Researcher: How does an antibody grip a largely helical surface where aromatic and aliphatic side chains lie among charged ones? It has to cover the greasy groups while leaving the polar ones with water or a partner. The target is a PTS EIIB type-3 domain-containing protein from Lentilactobacillus.

The target sequence is: MKKVLLICENGISSHYLVKAAQPFIELYDAHIQLNATDIDHAASYSDKDVELVLVAPQATYHDEELHLFDEDTPVETIPDEIYGWGNGEKLVKLIMEKLSPVEAA

The starting antibody Fv is: VH: QVQLVQSGAEVKKPGSSVKVSCKASGGNFSTDIINWVRQAPGQGLEWMGGINIMYDVTNYAQKFQGRVTITADKSTSTAYMELSSLRSEDTAVYYCARLIITESGQGMVIDVWGQGTTVTVSS VL: QSVLTQPPSASGTPGQRVTISCSGSSSYVAYFQINWYQQLPGTAPKLLIYDNNKRASGVPDRFSGSKSGTSASLAISGLQSEDEADYYCAANDIILNGQVFGGGIKLTVL

A model of the two together, with the target as the first chain:
């Protein structure tokens, strides 16, 4: 089970997107544990073996908050189209692409 | 209190276009998600599409893809829906509606509807 | 095709309790929060119930919602003549990324 963390400024929007992703995590057998938090609570995840961090688009984050994770841990901005319409399917496909062994090198 | 006030009724000929406006007040339009829903006479509600204004992204029902254009003007707090190549079956009441994420974060709901704009397409 | 199905009509008498149904596949009903809208004759729809069972502001306690198995229900107790309206169940469809409405049910108060 690969741990993926979604960080956004608005916890309500991030919880919705996690819920929207769940049917596609199951459908694609992605073996992902997707969690959401806001930037103020992101530190509680820094020692939990998070393998991918996704950040909300157009959000203002301080660089020091995003450097809480292992330097090898990818940090990716969610595309506006995915985030703005809560596209759970495209979100899961993005996660699987970023966690792919070919892409993880 | 958020309110959505729509432009007035329109009578159009087949093959023309209509552009309906939806002016918001009492909230923060720049972060709104505005949907468009129509209702033909004696029929149910039909979703056409919407815009997330904060991210400037649109989504359209497949039935209307290529004929509908939804836009927003932040400076006037007004959303627009334009339907082109009008036919008699496009005769309907057109509603704009605000979509919100509920306080639980588990769902979305339309919490505010405009008053509706009647569009009549006849020769 | 609507993935949410409602009977076309229902009726009741003043003071009765009526239940208005909304059916879908178990995957839709399980994953989606069901909302309910009331449309009085000649008016725009208004929100009654959101997230399956929560009343919108200003909606009387005699309106209640529930969800079980493959269906959602709107119950109206103490039926009044002003409850005569069309009622729509709806969901934000996270697979289609759009709003899905049931076909609507016309409630007649006799």
């Amino acid at each position: 089970m690969k741990k993926v963390l979604l960080i956004c400024e608005n916890g309500i929007s991030s919880h919705y997107l996690v819920k929207a992703a769940q049917p596609f995590i199951e459908l694609y057998d992605a073996h992902i544990q997707l969690n959401a938090t806001d930037i103020d609570h992101a530190a509680s995840y820094s020692d939990k073996d998070v393998e991918l961090v996704l950040v909300a688009p157009q959000a203002t984050y301080h660089d020091e908050e995003l450097h809480l994770f292992d330097e090898d841990t990818p940090v990716e901005t969610i595309p506006d189209e995915i985030y703005g319409w809560g596209n759970g399917e495209k979100l899961v496909k993005l996660i699987m692409e970023k966690l792919s062994p070919v892409e993880a090198a | 209190q958020v309110q959505l006030v729509q432009s007035g009724a329109e009578v159009k000929k087949p093959g023309s276009s209509v552009k309906v406006s939806c002016k918001a007040s009492g909230g923060n339009f720049s972060t709104d998600i505005i949907n468009w829903v129509r209702q033909a006479p004696g029929q149910g509600l039909e979703w056409m599409g919407g815009i997330n204004i904060m991210y400037d992204v649109t989504n359209y029902a497949q039935k209307f893809q290529g004929r509908v254009t939804i836009t927003a003007d932040k400076s006037t707090s007004t959303a627009y829906m334009e339907l082109s190549s009008l036919r008699s079956e496009d005769t309907a009441v057109y509603y704009c509606a605000r979509l919100i994420i509920t306080e639980s974060g588990q769902g979305m709901v339309i919490d505010v509807w405009g008053q509706g704009t009647t569009v009549t397409v006849s020769s | 095709q609507s993935v949410l199905t409602q009977p076309p009509s229902a009726s009741g008498t003043p003071g009765q309790r009526v239940t208005i149904s909304c059916s879908g596949s178990s995957s839709y009903v399980a994953y989606f929060q069901i909302n309910w809208y009331q449309q009085l004759p000649g008016t725009a729809p208004k929100l009654l119930i959101y997230d399956n069972n929560k009343r919108a502001s200003g909606v009387p306690d005699r309106f209640s919602g529930s969800k079980s198995g493959t269906s959602a229900s709107l119950a109206i107790s103490g039926l009044q003549s002003e409850d005569e309206a069309d009622y729509y169940c709806a969901a934000n469809d996270i697979i289609l990324n759009g709003q899905v409405f049931g076909g609507g049910i016309k409630l007649t108060v006799l």

Modeller: The structures and binding effects here, however believable, are computed rather than measured. Numbering is sequential along each chain. Binder residues carry VH or VL, and the others belong to the target.

Researcher: Would the VH G50->T candidate outcompete the starting design?

Modeller: No, it is predicted to lose. VH G50, in CDR-H2, just grazes the target's W85, and with threonine there is no reliable bound pose. A branched side chain may not fit so near that indole ring.

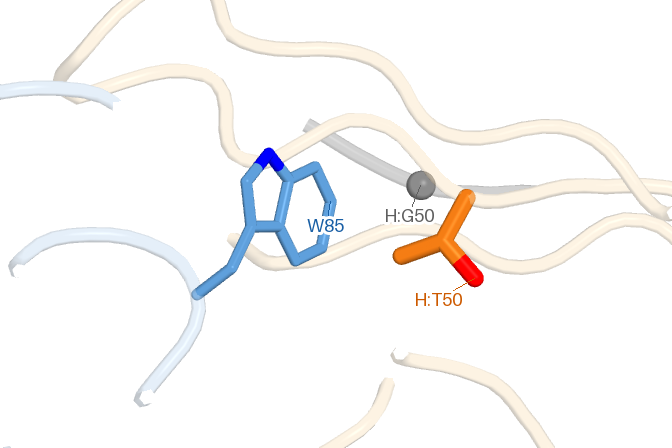
VH G50->T beside target W85, with the old residue in gray, the new one in orange and target residues in blue. Throughout, dashed lines are the polar contacts of just the one model drawn; the discussion ignores those that don't recur across predictions.

Researcher: Suppose someone swaps in VH I101->L. Is that an upgrade for binding?

Modeller: No, a predicted downgrade. VH I101 in CDR-H3 rests against the helical residues I12, S13 and Y16, whereas the leucine candidate cannot be placed with confidence. Both side chains are hydrophobic and equal in size, so the position of the branch probably matters.

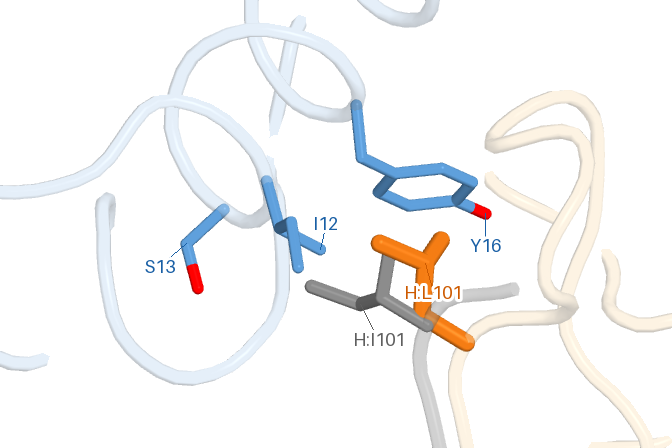
VH I101->L with target I12, S13 and Y16.

Researcher: Is binding lower or higher after VH Y55->I?

Modeller: Lower, by prediction. VH Y55 in CDR-H2 spans P57 and Q58 in a target loop and the helical residues D80, Y83 and G84. Isoleucine yields no dependable pose, which suggests that hydrophobicity alone cannot replace the broad, flat ring.

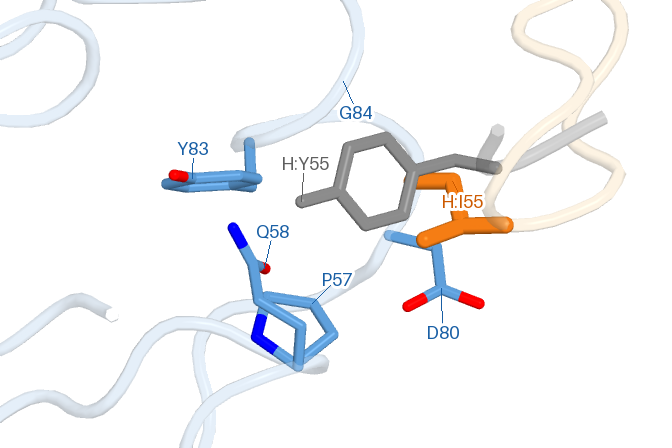
VH Y55->I with target P57, Q58, D80, Y83 and G84.

Researcher: Would VH G105->Q outcompete the best design so far?

Modeller: No, it is expected to lose. VH G105 in CDR-H3 makes a backbone-to-backbone hydrogen bond with Y16, and the glutamine candidate has no clear binding mode. That bond needs no side chain, but it may need a loop shape that glycine adopts more easily.

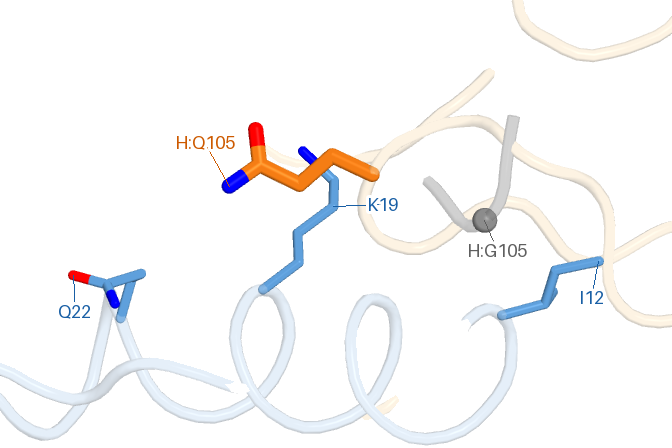
VH G105->Q with target I12, K19 and Q22.

Researcher: Would swapping in VH Y55->A be an upgrade?

Modeller: No, it is modelled as a downgrade. The pose becomes uncertain, and a methyl group presumably cannot bridge from P57 to Y83 as the tyrosine does.

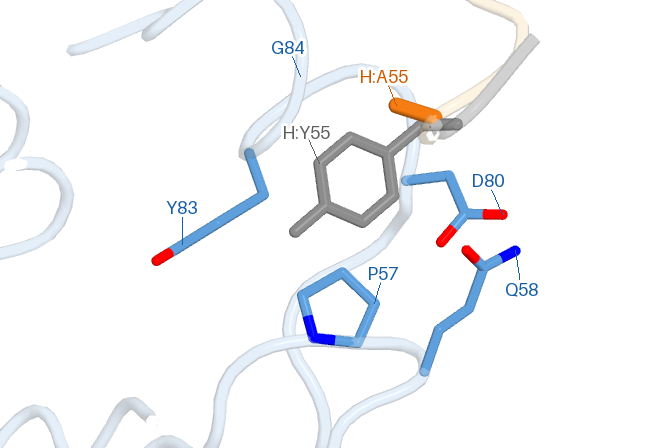
VH Y55->A with target P57, Q58, D80, Y83 and G84.

Researcher: Does binding go down or up with VH Y55->G?

Modeller: Predicted binding goes down, again without a trustworthy pose. Glycine removes the whole side chain that covers the patch around Y83 and G84, and it may also loosen CDR-H2.

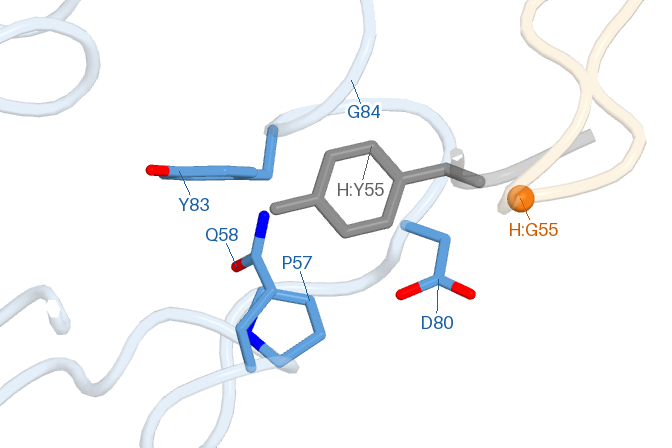
VH Y55->G with target P57, Q58, D80, Y83 and G84.

Researcher: Would VL Y31->R beat the best design so far for the target?

Modeller: No, the prediction has it losing. VL Y31 in CDR-L1 lies against P23 and hydrogen-bonds to E26. Arginine could in principle pair with that glutamate, but no convincing complex emerges. A ring against the proline, with a hydroxyl for the acid, seems the better match.

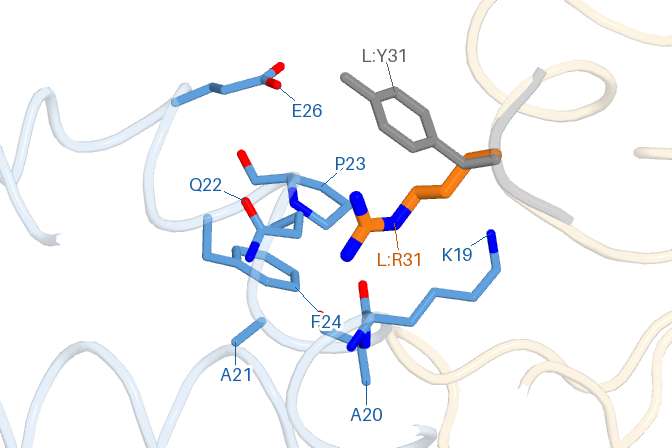
VL Y31->R with the target stretch around P23 and E26.

Researcher: Suppose VH M54->A goes in. Is that an upgrade?

Modeller: No, a computed downgrade. VH M54 in CDR-H2 only brushes Q58, yet the alanine candidate has no reliable pose. So faint a contact does not explain the result.

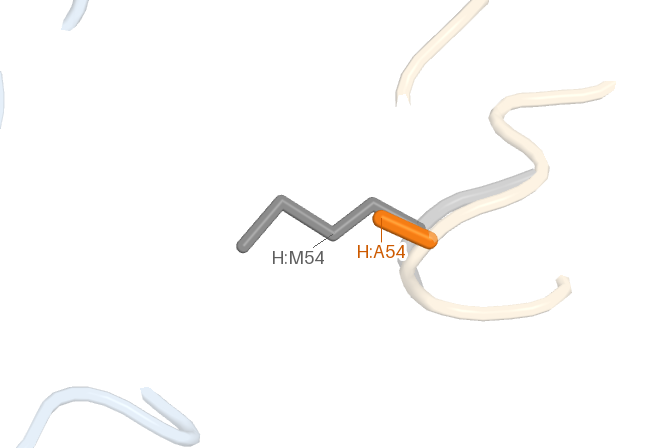
VH M54->A, with no target residue near enough to be drawn.

Researcher: Is binding lower or higher after VH T102->S?

Modeller: Higher, as modelled, so this candidate replaces the starting design as the best design so far. Threonine and serine at this CDR-H3 position both make only glancing contact with I12. The mutation keeps the hydroxyl and drops a methyl group, but the contacts do not show why that helps.

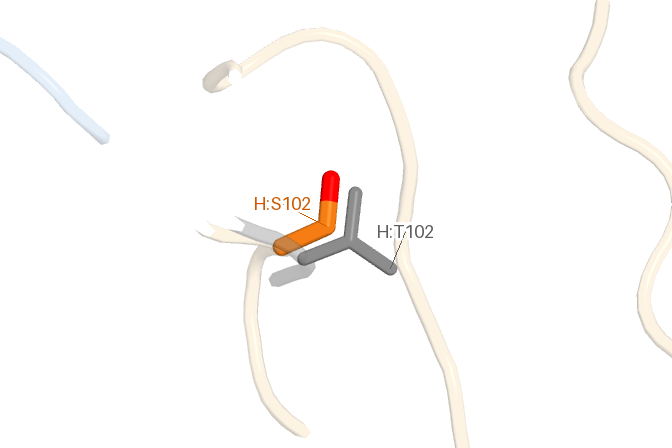
VH T102->S, with no target residue near enough to be drawn.

Researcher: Would adding VH N35->S/VH G50->D give a candidate that outcompetes that design?

Modeller: No, it is predicted to lose by a wide margin. VH N35 in CDR-H1 and VH G50 both sit at the fringe of W85, and the double mutant cannot be placed confidently. Aspartate might crowd that space, as threonine may, and bury a charge too. The serine's share of the loss cannot be separated out.

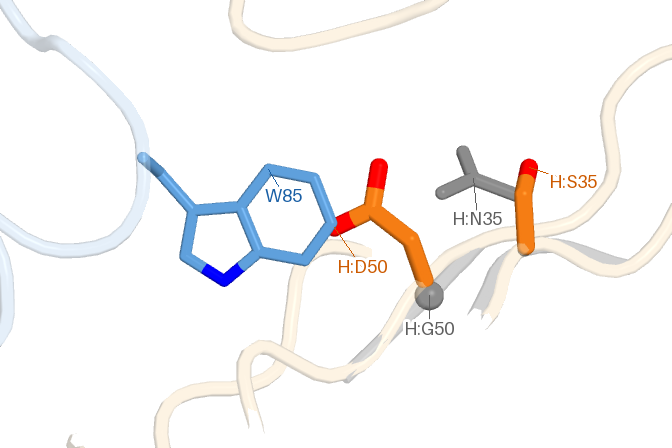
VH N35->S/VH G50->D with target W85.

Researcher: Suppose someone swaps in VL N92->W. Would that be an upgrade?

Modeller: Yes, a large predicted upgrade, and it is carried forward with VH S102. In CDR-L3, VL N92 hydrogen-bonds to Y16, while the tryptophan gives up that bond and lies against W85. VH already contacts W85, so a large ring from VL probably buries it more fully. That could outweigh a hydrogen bond that water can replace.

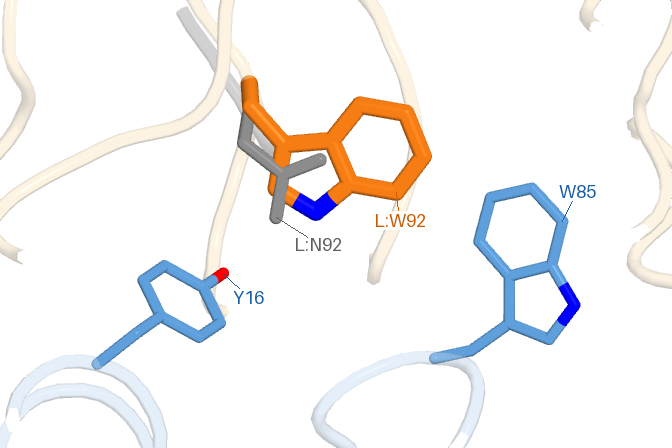
VL N92->W with target Y16 and W85.

Researcher: Is binding lower or higher after VH T58->W/VL N97->Y?

Modeller: It is computed to be lower, so neither mutation stays. At VH 58 in CDR-H2, tryptophan merely skims W85, as threonine does. VL N97 in CDR-L3 lightly touches W85, G86 and N87 in the best design so far, and the tyrosine settles against N87 with a hydrogen bond. Meanwhile VH N52 loses its packing against G84. The added bulk may shift CDR-H2, though either mutation could be responsible.

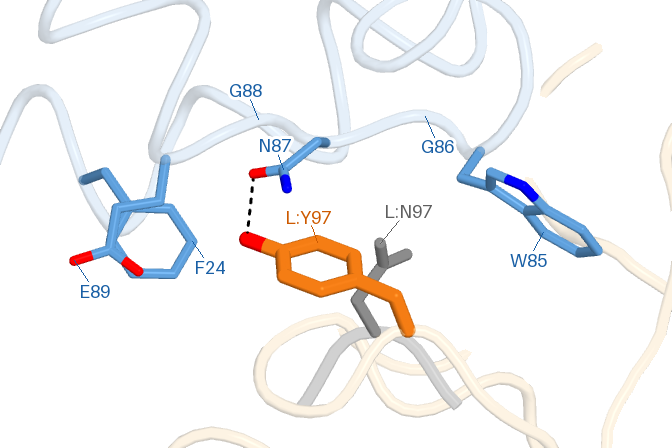
VL N97->Y with target residues including F24, W85, G86 and N87.

Researcher: Would VH G105->D/VL I94->R outcompete the best design so far?

Modeller: No, it is expected to lose. The aspartate contacts I12 and H15 but lacks the glycine's backbone bond to Y16. In CDR-L3, the arginine rests on A20 as the isoleucine does. VH S104 gains a backbone hydrogen bond to K19, while VH I101 loses its packing with I12. An unfavorable rearrangement of CDR-H3 would agree with the VH G105->Q result, but the arginine may also contribute.

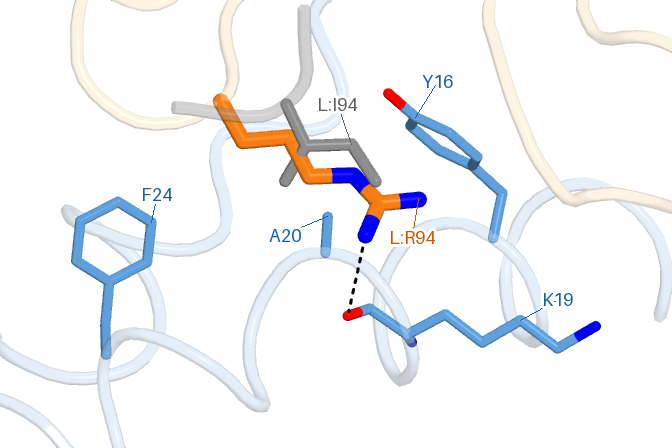
VL I94->R with target Y16, K19, A20 and F24.

Researcher: Suppose the swap is VH Y55->K/VL I95->V. Is that an upgrade?

Modeller: No, a large predicted downgrade, with no dependable pose. Lysine puts a flexible, charged chain where the tyrosine covers the patch around Y83, and valine shortens the CDR-L3 side chain that meets F24. The other VH Y55 candidates make the missing ring a likely cause, even with D80 nearby to pair with lysine. The valine's own effect is unknown.

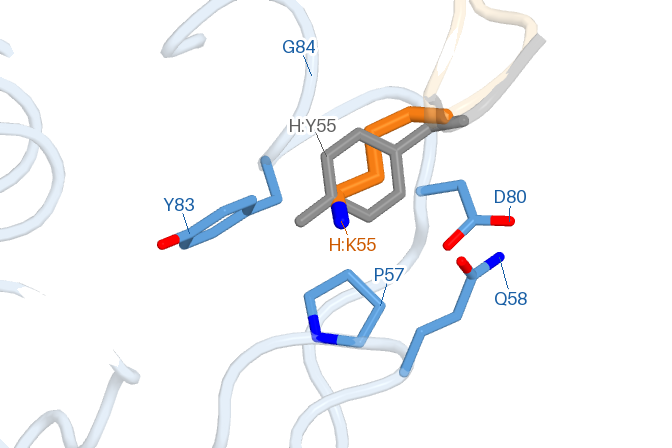
VH Y55->K with target P57, Q58, D80, Y83 and G84.

Researcher: Is binding lower or higher after VH N59->M/VH Q106->E?

Modeller: Higher in the prediction, and both mutations are kept. In CDR-H3, VH Q106 simply leans on K19. Glutamate keeps that contact and adds a salt bridge to K19 and a hydrogen bond to H15. In CDR-H2, VH M59 meets W85 as the asparagine does, but with a more hydrophobic surface. VL N97 also gains a hydrogen bond to the W85 backbone. Both mutations make chemical sense, and neither can be credited alone.

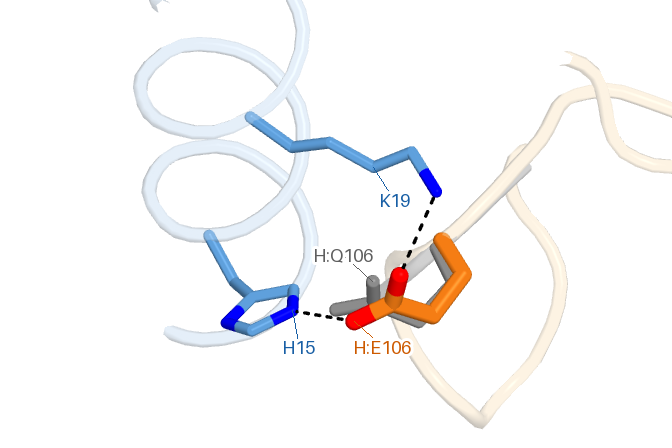
VH Q106->E with target H15 and K19.

Researcher: Which design ranks highest overall?

Modeller: The one carrying VH N59->M/VH T102->S/VH Q106->E/VL N92->W. It is predicted to bind far better than the start, with a confidently modelled interface.

Its sequence is: VH: QVQLVQSGAEVKKPGSSVKVSCKASGGNFSTDIINWVRQAPGQGLEWMGGINIMYDVTMYAQKFQGRVTITADKSTSTAYMELSSLRSEDTAVYYCARLIISESGEGMVIDVWGQGTTVTVSS VL: QSVLTQPPSASGTPGQRVTISCSGSSSYVAYFQINWYQQLPGTAPKLLIYDNNKRASGVPDRFSGSKSGTSASLAISGLQSEDEADYYCAAWDIILNGQVFGGGIKLTVL

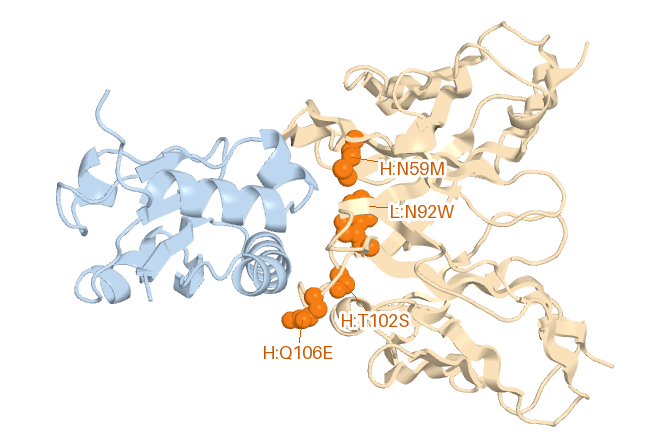
The whole final complex, with the target in pale blue, the binder in pale orange and side chains that differ from the start as orange spheres.

Researcher: What does this target want from a binder?

Modeller: The predictions favor hydrophobic cover for W85, with tryptophan at VL 92 joining VH I33, VH V57 and VH M59. Small polar side chains, VH N52 and VL N97, hydrogen-bond to the backbone of G84 and W85 respectively. Next door, the patch from P57 to Y83 prefers tyrosine at VH 55 over isoleucine, alanine or glycine.

Along the helical stretch from I12 to E26, they favor isoleucine at VH 101, serine at VH 102 and glycine at VH 105 for the backbone bond to Y16. An acid at VH 106 appears to suit H15 and K19. VL Y31 serves both P23 and E26, while the aliphatic VL I94 and VL I95 cover A20, P23 and F24.

They argue against replacing either of those tyrosines, enlarging the glycines at VH 50 and VH 105, or trimming VH M54 to alanine. Added bulk or charge is best judged across the whole interface, because a candidate can gain a hydrogen bond, lose packing elsewhere and be predicted to bind less well.